The target was a histidine kinase from Oscillospiraceae, possibly a single domain of the full protein. The site lay along a helix and the loops beside it, next to a strand near the C terminus. The binder was a 122-residue nanobody (VHH), numbered sequentially along its chain rather than by an antibody scheme.

Target sequence: MDTAIKDGDFQTNGSGLPVRISGAQELLQRVMFRLTVKKGSFFYDQQLGSRLYTLKGSYGNREALSETAMQMVREALKPMAEVTPLGVRAGMTGPDQLSLTVSLLADRKQMELEVLI

Starting design: QVQLQESGGGLVQAGGSLRLSCAASGNLFGVLATGWYRQAPGKEREFVAGILFTGKLYYADSVKGRFTISRDNAKNTVYLQMNSLKPEDTAVYYCAVHKLVSARIGAGKYYWGQGTQVTVSS

Predicted structure:
Amino acid sequence: MDTAIKDGDFQTNGSGLPVRISGAQELLQRVMFRLTVKKGSFFYDQQLGSRLYTLKGSYGNREALSETAMQMVREALKPMAEVTPLGVRAGMTGPDQLSLTVSLLADRKQMELEVLI
Amino acid sequence: QVQLQESGGGLVQAGGSLRLSCAASGNLFGVLATGWYRQAPGKEREFVAGILFTGKLYYADSVKGRFTISRDNAKNTVYLQMNSLKPEDTAVYYCAVHKLVSARIGAGKYYWGQGTQVTVSS
């Protein structure tokens, strides 16, 4: 399991020195962009992003929330032929903060990303 | 934390050329776009040119055909080639990085360089 993104934060090299982006990290960046940018809000490309932001405040039925989130993830990642979304698990990481754990298959490897709303 | 170092500004006669450089360092994971902005005295800062994480290039209408943005990923440096300069191009030019600092929705942040003065005399 790739843990480059954990608890909604990026791993940094603690020295502040430049970090080269590898192939796996490059893929994770593109997925992260498409899930975390609010669809319609990016000046350069209005189709980039996801509708996941609309789920804020939707804490009731986690199974229904996970199914709705999965549909939004599929929509956002549709342009990326190299990844296949496998599922979304919803949880709470604090007061009024929704955590979505997105599982995906990329290059025959399973990986997970966390998105916070 | 992203640090940006600009260079290449100066005084040039109308019709001349300058090449600006912006070297980026620090945590460069999550950069959506890198670009150039400018601010003339008494005016709002305005977009000049940008390059997206996809490689797509954007230019303000006022500089199309005269300015070229490019990137050297090995050096983490973005360049602005400015040709056919006009007195109206006189401004402080800022390099900016638009970066997501976390996987929280809405976590975009701009990092700015110190700016470099470009003065175009007639």
């Amino acid at each position: 399991m790739d843990t480059a993104i954990k608890d909604g934060d990026f791993q940094t090299n603690g020295s502040g020195l430049p970090v080269r982006i590898s192939g796996a990290q490059e893929l994770l960046q593109r997925v992260m962009f498409r899930l975390t940018v609010k669809k319609g809000s990016f000046f350069y490309d209005q189709q980039l992003g996801s509708r996941l932001y609309t789920l804020k405040g939707s804490y009731g039925n986690r199974e229904a929330l996970s199914e709705t989130a999965m549909q939004m993830v599929r929509e956002a990642l549709k342009p990326m032929a190299e990844v296949t979304p496998l599922g979304v698990r919803a949880g709470m990481t604090g007061p009024d903060q929704l955590s979505l754990t997105v599982s995906l298959l990329a290059d025959r490897k399973q990986m997970e990303l966390e998105v916070l709303i | 934390q992203v640090q940006l170092q600009e260079s290449g500004g100066g005084l040039v006669q109308a019709g001349g050329s300058l090449r600006l450089s912006c070297a980026a360092s620090g945590n460069l994971f999550g950069v959506l776009a890198t670009g150039w902005y400018r601010q003339a005295p008494g005016k709002e800062r305005e977009f000049v040119a940008g390059i997206l994480f996809t490689g797509k290039l954007y230019y303000a209408d006022s500089v199309k055909g005269r300015f070229t943005i490019s990137r050297d990923n090995a050096k983490n440096t973005v360049y602005l080639q400015m040709n056919s300069l006009k007195p109206e191009d006189t401004a402080v030019y800022y390099c900016a990085v638009h970066k997501l600092v976390s996987a929280r929705i809405g976590a975009g942040k701009y990092y700015w360089g110190q700016g470099t003065q470009v003065t175009v005399s007639s």

At the start, CDR1 lay against target Gln29, Phe33 and Val37, CDR2 reached toward target Phe42 and Tyr44, and CDR3 formed backbone hydrogen bonds with target Gly8 and Leu116. Binding was never measured, and all structures and effects described here came from a predictive model. Each step was made on, and compared with, the best design up to that point, called the working design.

The first step was G108F in CDR3, where the glycine made no steady contact with the target. Predicted binding was greatly improved, and the substitution entered the working design. The new ring packed against target Phe33, Thr36 and Val37, probably covering a nonpolar patch that glycine had left open. Binder Leu100 traded target Phe33 for Thr36, and binder Tyr58 lost its hydrogen bond to the target Tyr44 backbone.

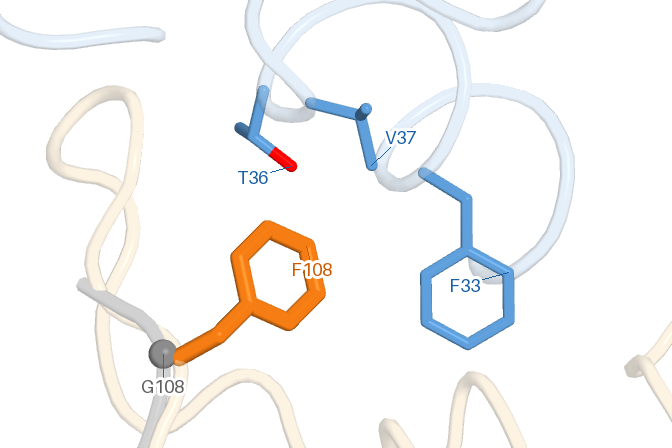
G108F, with the old side chain in gray, the new one in orange, and target Phe33, Thr36 and Val37 in blue. These views use one predicted model apiece and draw its polar contacts as dashes; only those that persist from model to model count as bonds in the text.

V31I altered a CDR1 valine that only grazed target Gln29 and Phe33. It was predicted to be neutral and was not kept. Isoleucine was just as marginal a contact, suggesting that the extra carbon found nothing to pack against.

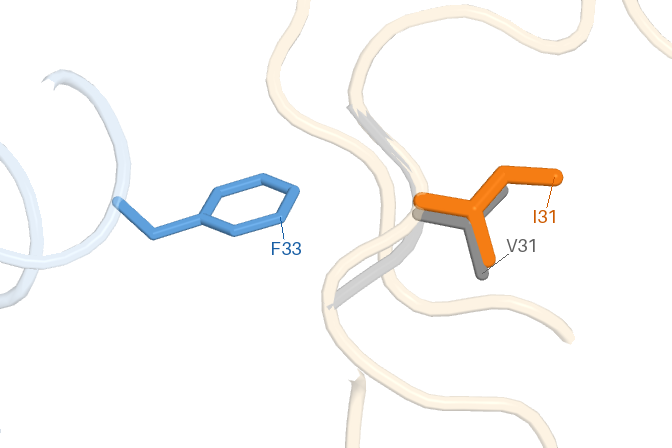
V31I beside target Phe33.

Also in CDR1, L28I replaced a leucine in slight contact with target Gln29. Predicted binding was essentially unchanged, and leucine stayed. Isoleucine packed against target Val19 and Ile21, and binder Phe29 gained a contact with target Ile5, but this added packing apparently counted for little.

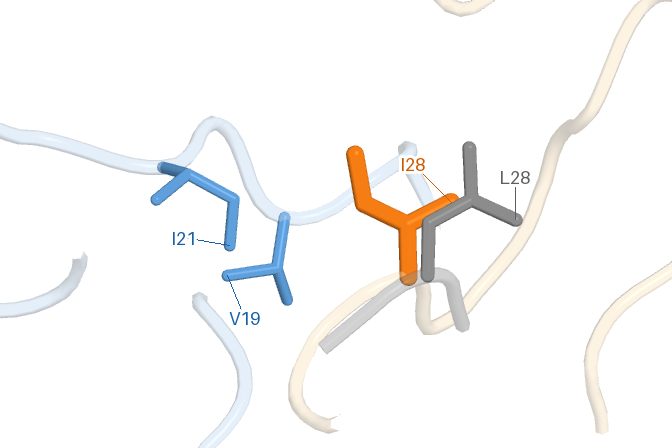
L28I with target Val19 and Ile21.

The next step, L32M, changed a CDR1 leucine that rested on target Phe33 and Val37. The result was a large predicted loss. Methionine kept both contacts and reached target Phe42, while binder Ala33, Tyr37 and Leu52 engaged target Tyr44. However, binder Phe108 lost target Phe33, and binder Ile105 lost target Leu52. The longer, unbranched side chain may have fitted less snugly and disturbed the CDR3 packing.

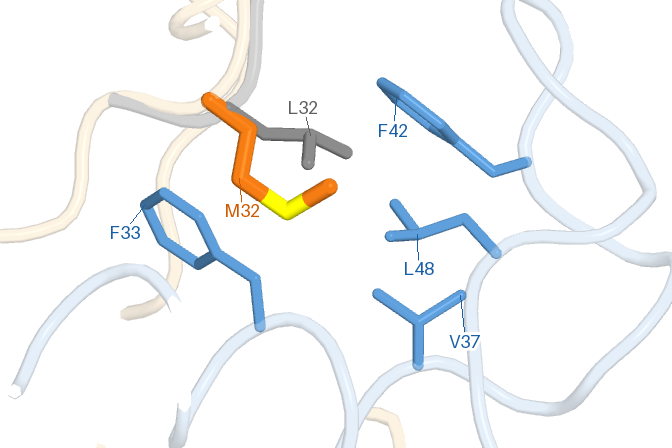
L32M among target Phe33, Val37, Phe42 and Leu48.

L32P replaced the same leucine over target Phe33 and Val37. It was computed to be highly unfavorable. The complex could not be placed with confidence, so no contacts could be assigned. Proline lacks leucine's reach and constrains the backbone, and either property might have spoiled the fit.

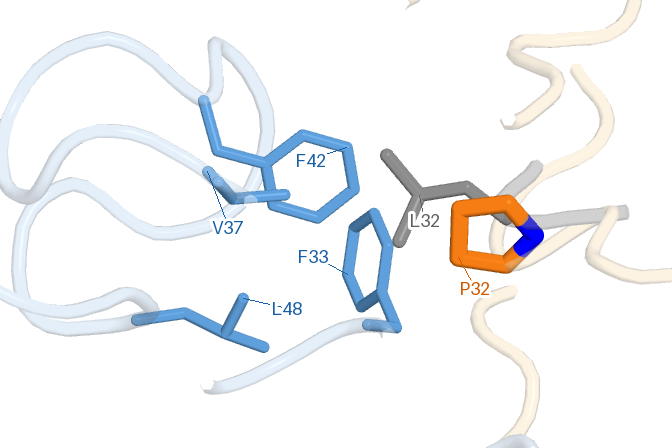
L32P with target Phe33, Val37, Phe42 and Leu48.

In CDR3, S102G removed a serine side chain that brushed target Gly8 and Phe10. Predicted binding was reduced. Glycine remained in light contact with Gly8 alone, and binder Ile105 and Phe108 lost target Leu52 and Phe33, respectively. Serine may have helped hold the loop in a shape that the more flexible glycine did not maintain.

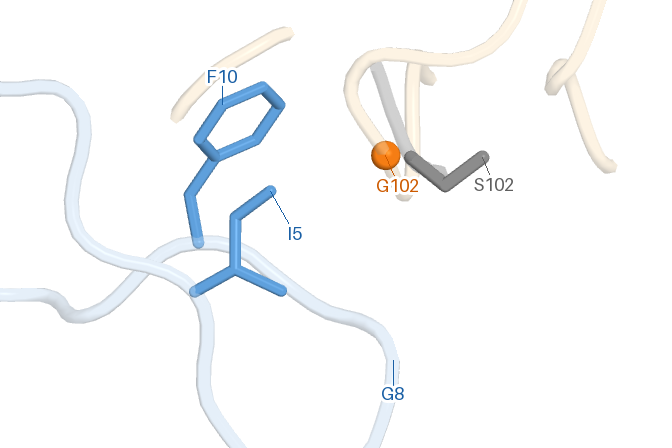
S102G near target Ile5, Gly8 and Phe10.

G106H added a side chain to a CDR3 glycine whose backbone was hydrogen-bonded to that of target Thr36. By the model, this variant was less likely to bind. The hydrogen bond survived, and histidine packed against target Lys38, but binder Ile105 lost its own contact with that lysine. The ring may have crowded a close approach between the two backbones.

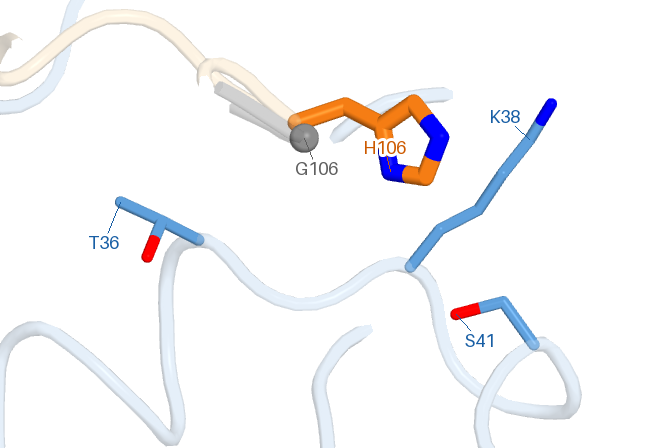
G106H with target Thr36, Lys38 and Ser41.

V31A shortened the CDR1 valine that skimmed target Gln29 and Phe33. There was no appreciable predicted gain or loss, and valine was retained. Alanine made the same faint contacts, and binder Phe53 picked up target Arg34. Taken with V31I, this suggested that side-chain size mattered little here.

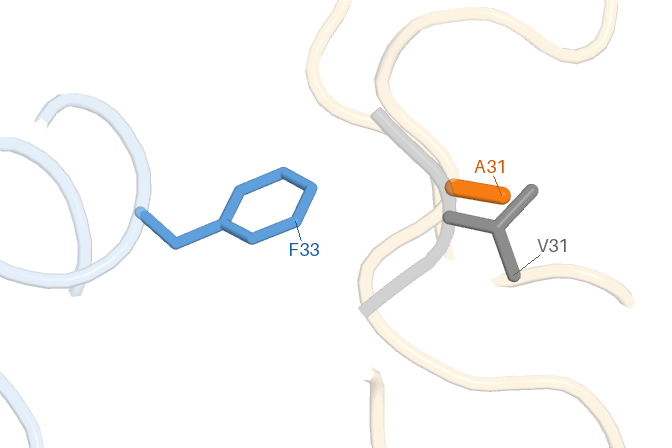
V31A beside target Phe33.

R104M exchanged a CDR3 arginine that lay against target Leu116. The substitution was predicted to be neutral and was set aside. Methionine kept that contact and added target Gln97 and Ile117. An aliphatic stretch, which both residues offer, seemed sufficient, with no need for the positive charge.

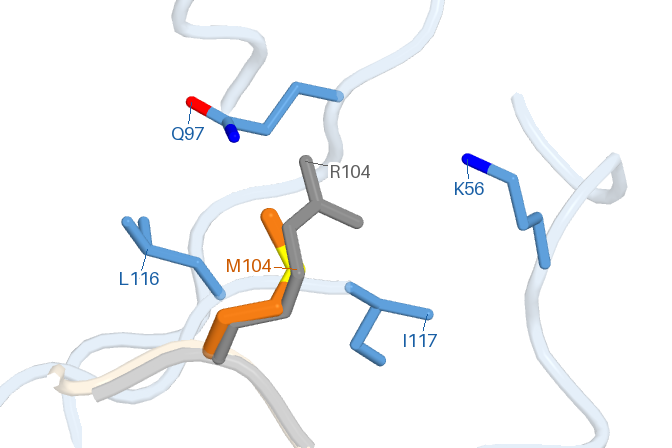
R104M with target Lys56, Gln97, Leu116 and Ile117.

F108E replaced the CDR3 phenylalanine covering target Phe33, Thr36 and Val37. It was predicted to be deleterious. Glutamate made only glancing contact with target Thr36, Val37 and Lys38, and binder Ile105 lost target Leu52. New contacts from binder Leu32, Ala33 and Phe47 to target Phe42, Tyr44 and Phe43, respectively, did not compensate. Like glycine, glutamate presumably left the nonpolar patch uncovered.

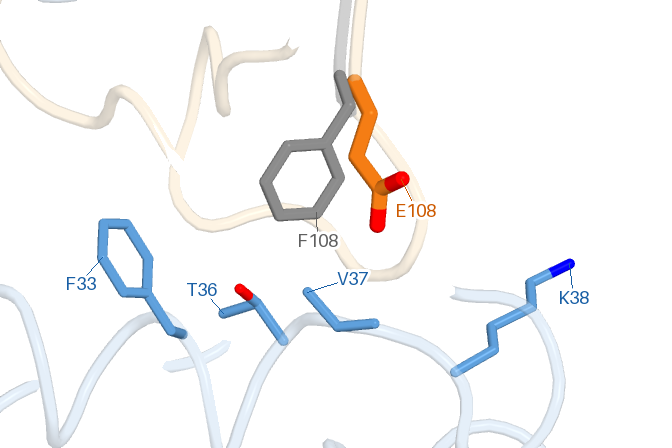
F108E with target Phe33, Thr36, Val37 and Lys38.

In CDR2, F53W enlarged a ring that packed against target Arg30, Phe33 and Leu48. Predicted binding was sharply reduced. Tryptophan touched the same residues, but the nanobody shifted on the target, and binder Leu32 moved from target Val37 to Phe42. The indole was probably too bulky for the original arrangement.

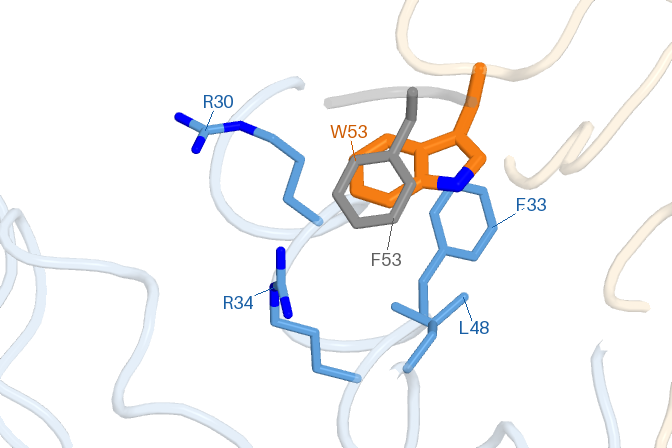
F53W among target Arg30, Phe33, Arg34 and Leu48.

S102D put a carboxylate in place of the CDR3 serine lightly touching target Gly8 and Phe10. A large predicted loss followed, and the model found no reliable placement for the binder. The serine's sparse contacts did not explain this. Aspartate, like glycine, may have upset the loop's shape, and it could also have been repelled by target Asp7 and Asp9.

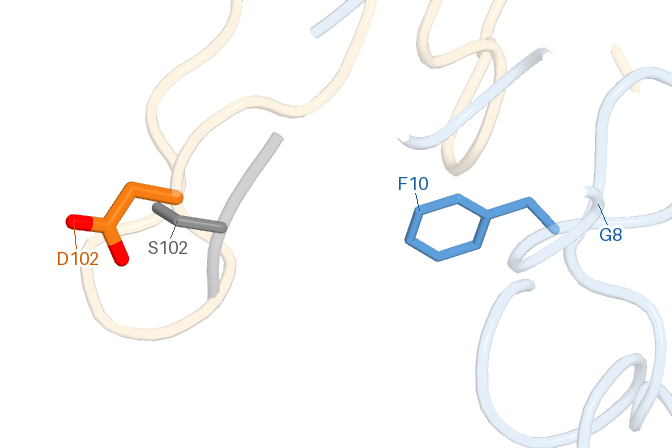
S102D near target Gly8 and Phe10.

I105D changed a CDR3 isoleucine that contacted target Thr36, Lys38, Leu52, Tyr53, Val115 and Ile117 and formed a backbone hydrogen bond with target Leu116. It was predicted to be strongly deleterious, with the bound arrangement left uncertain. Burying a charge in this largely nonpolar pocket would likely have been costly, even with Lys38 nearby.

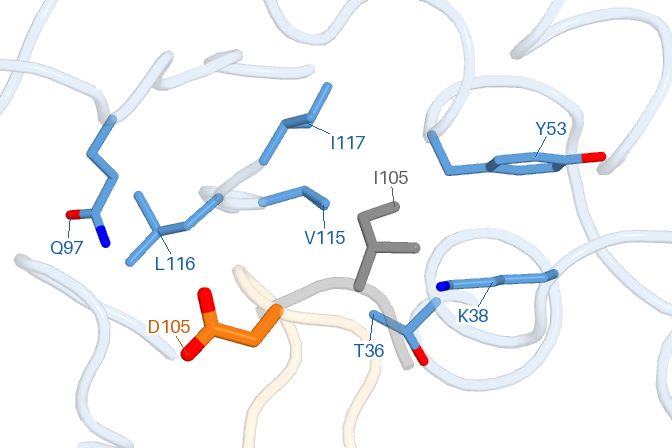
I105D laid onto the working design's pose, with target Thr36, Lys38, Tyr53, Val115, Leu116 and Ile117.

I105V trimmed one carbon from the same isoleucine, in its pocket between target Thr36, Tyr53 and Val115. Predicted binding was improved, and the working design became I105V/G108F. Valine kept target Thr36, Lys38 and Tyr53 and the hydrogen bond to Leu116, but no longer packed against Leu52, Val115 or Ile117. The contacts alone did not account for the gain; a smaller, still nonpolar side chain perhaps let the backbones pair more comfortably.

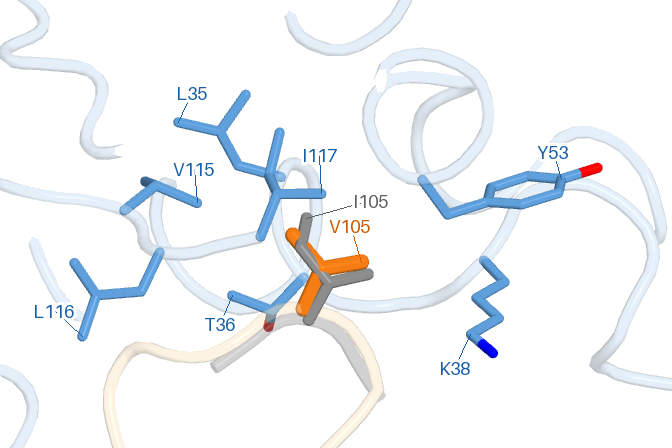
I105V with target Thr36, Lys38, Tyr53, Val115, Leu116 and Ile117.

G30F replaced a CDR1 glycine that met the target through a backbone hydrogen bond to Gln29. It was computed to be favorable and was carried forward. The bond persisted, and the ring lay against target Gln29, Met32 and Phe33, although binder Phe29 lost target Phe10 and Gln29. Burial of more of the helix face probably outweighed those losses.

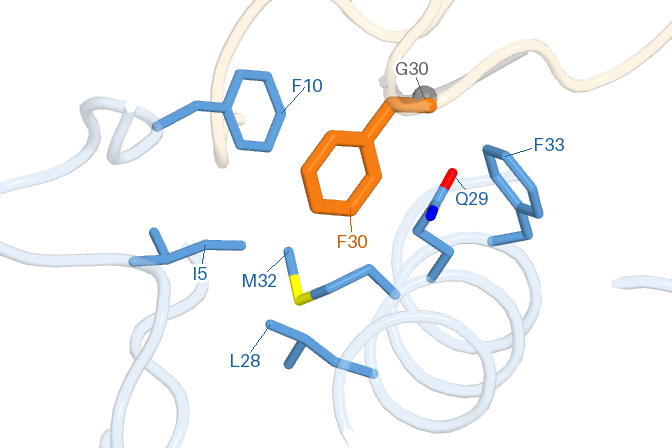
G30F with target Phe10, Gln29, Met32 and Phe33.

L28V shortened the CDR1 leucine, which by then had no persistent target contact. Predicted binding stayed about the same, and the working design was left as it was. Valine also made no lasting contact, consistent with a peripheral position.

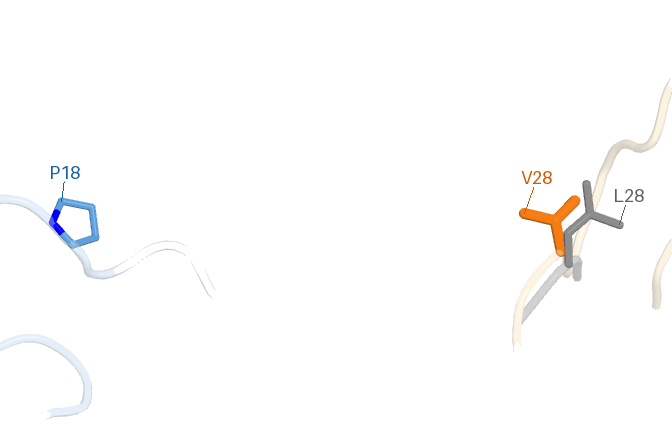
L28V with target Pro18.

Y59E replaced a CDR2 tyrosine in marginal contact with target Tyr44. The variant was about as likely to bind, by the model, and was not adopted. Glutamate touched Tyr44 just as lightly, so the position was probably too far out for ring or charge to matter.

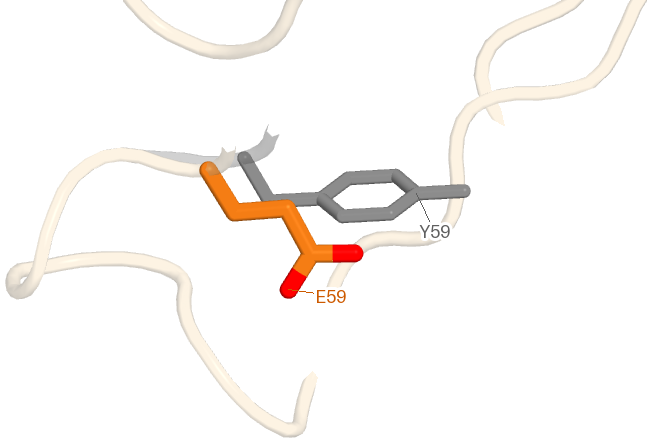
Y59E, with no target residue close enough to be drawn.

The best design overall was G30F/I105V/G108F. Its interface was confidently modelled, and its predicted binding was greatly improved over the start.

Final design: QVQLQESGGGLVQAGGSLRLSCAASGNLFFVLATGWYRQAPGKEREFVAGILFTGKLYYADSVKGRFTISRDNAKNTVYLQMNSLKPEDTAVYYCAVHKLVSARVGAFKYYWGQGTQVTVSS

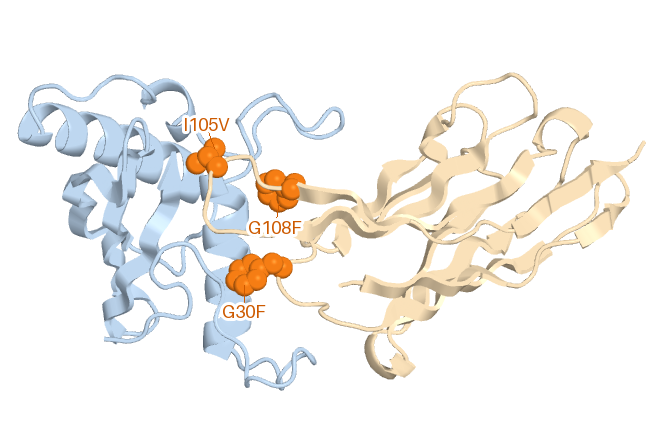
The final complex, with the target in pale blue, the binder in pale orange, and side chains that differ from the start as orange spheres.

The predictions favored nonpolar coverage of the target helix around Phe33, using phenylalanine at binder positions 30, 53 and 108 and leucine at 32. They also favored a compact, branched, nonpolar residue at binder position 105, valine over isoleucine, against target Thr36 and Tyr53. In the final model, CDR3 was held by backbone hydrogen bonds from Ala103 and Val105 to target Leu116 and from Gly106 to target Thr36. Binder Phe29 covered target Val19 and Ile21, while binder Phe47, Leu52 and Tyr58 together covered target Phe42 and Tyr44, although none of these four binder positions was varied.

Binder positions 28, 31, 59 and 104 tolerated the substitutions tried, without predicted benefit. The model disfavored acidic residues at binder positions 102, 105 and 108, glycine in place of Ser102, methionine or proline at 32, and added bulk at 53 and 106. Overall, the predictions favored well-fitted nonpolar side chains beside an undisturbed CDR3 backbone, rather than simply more contacts.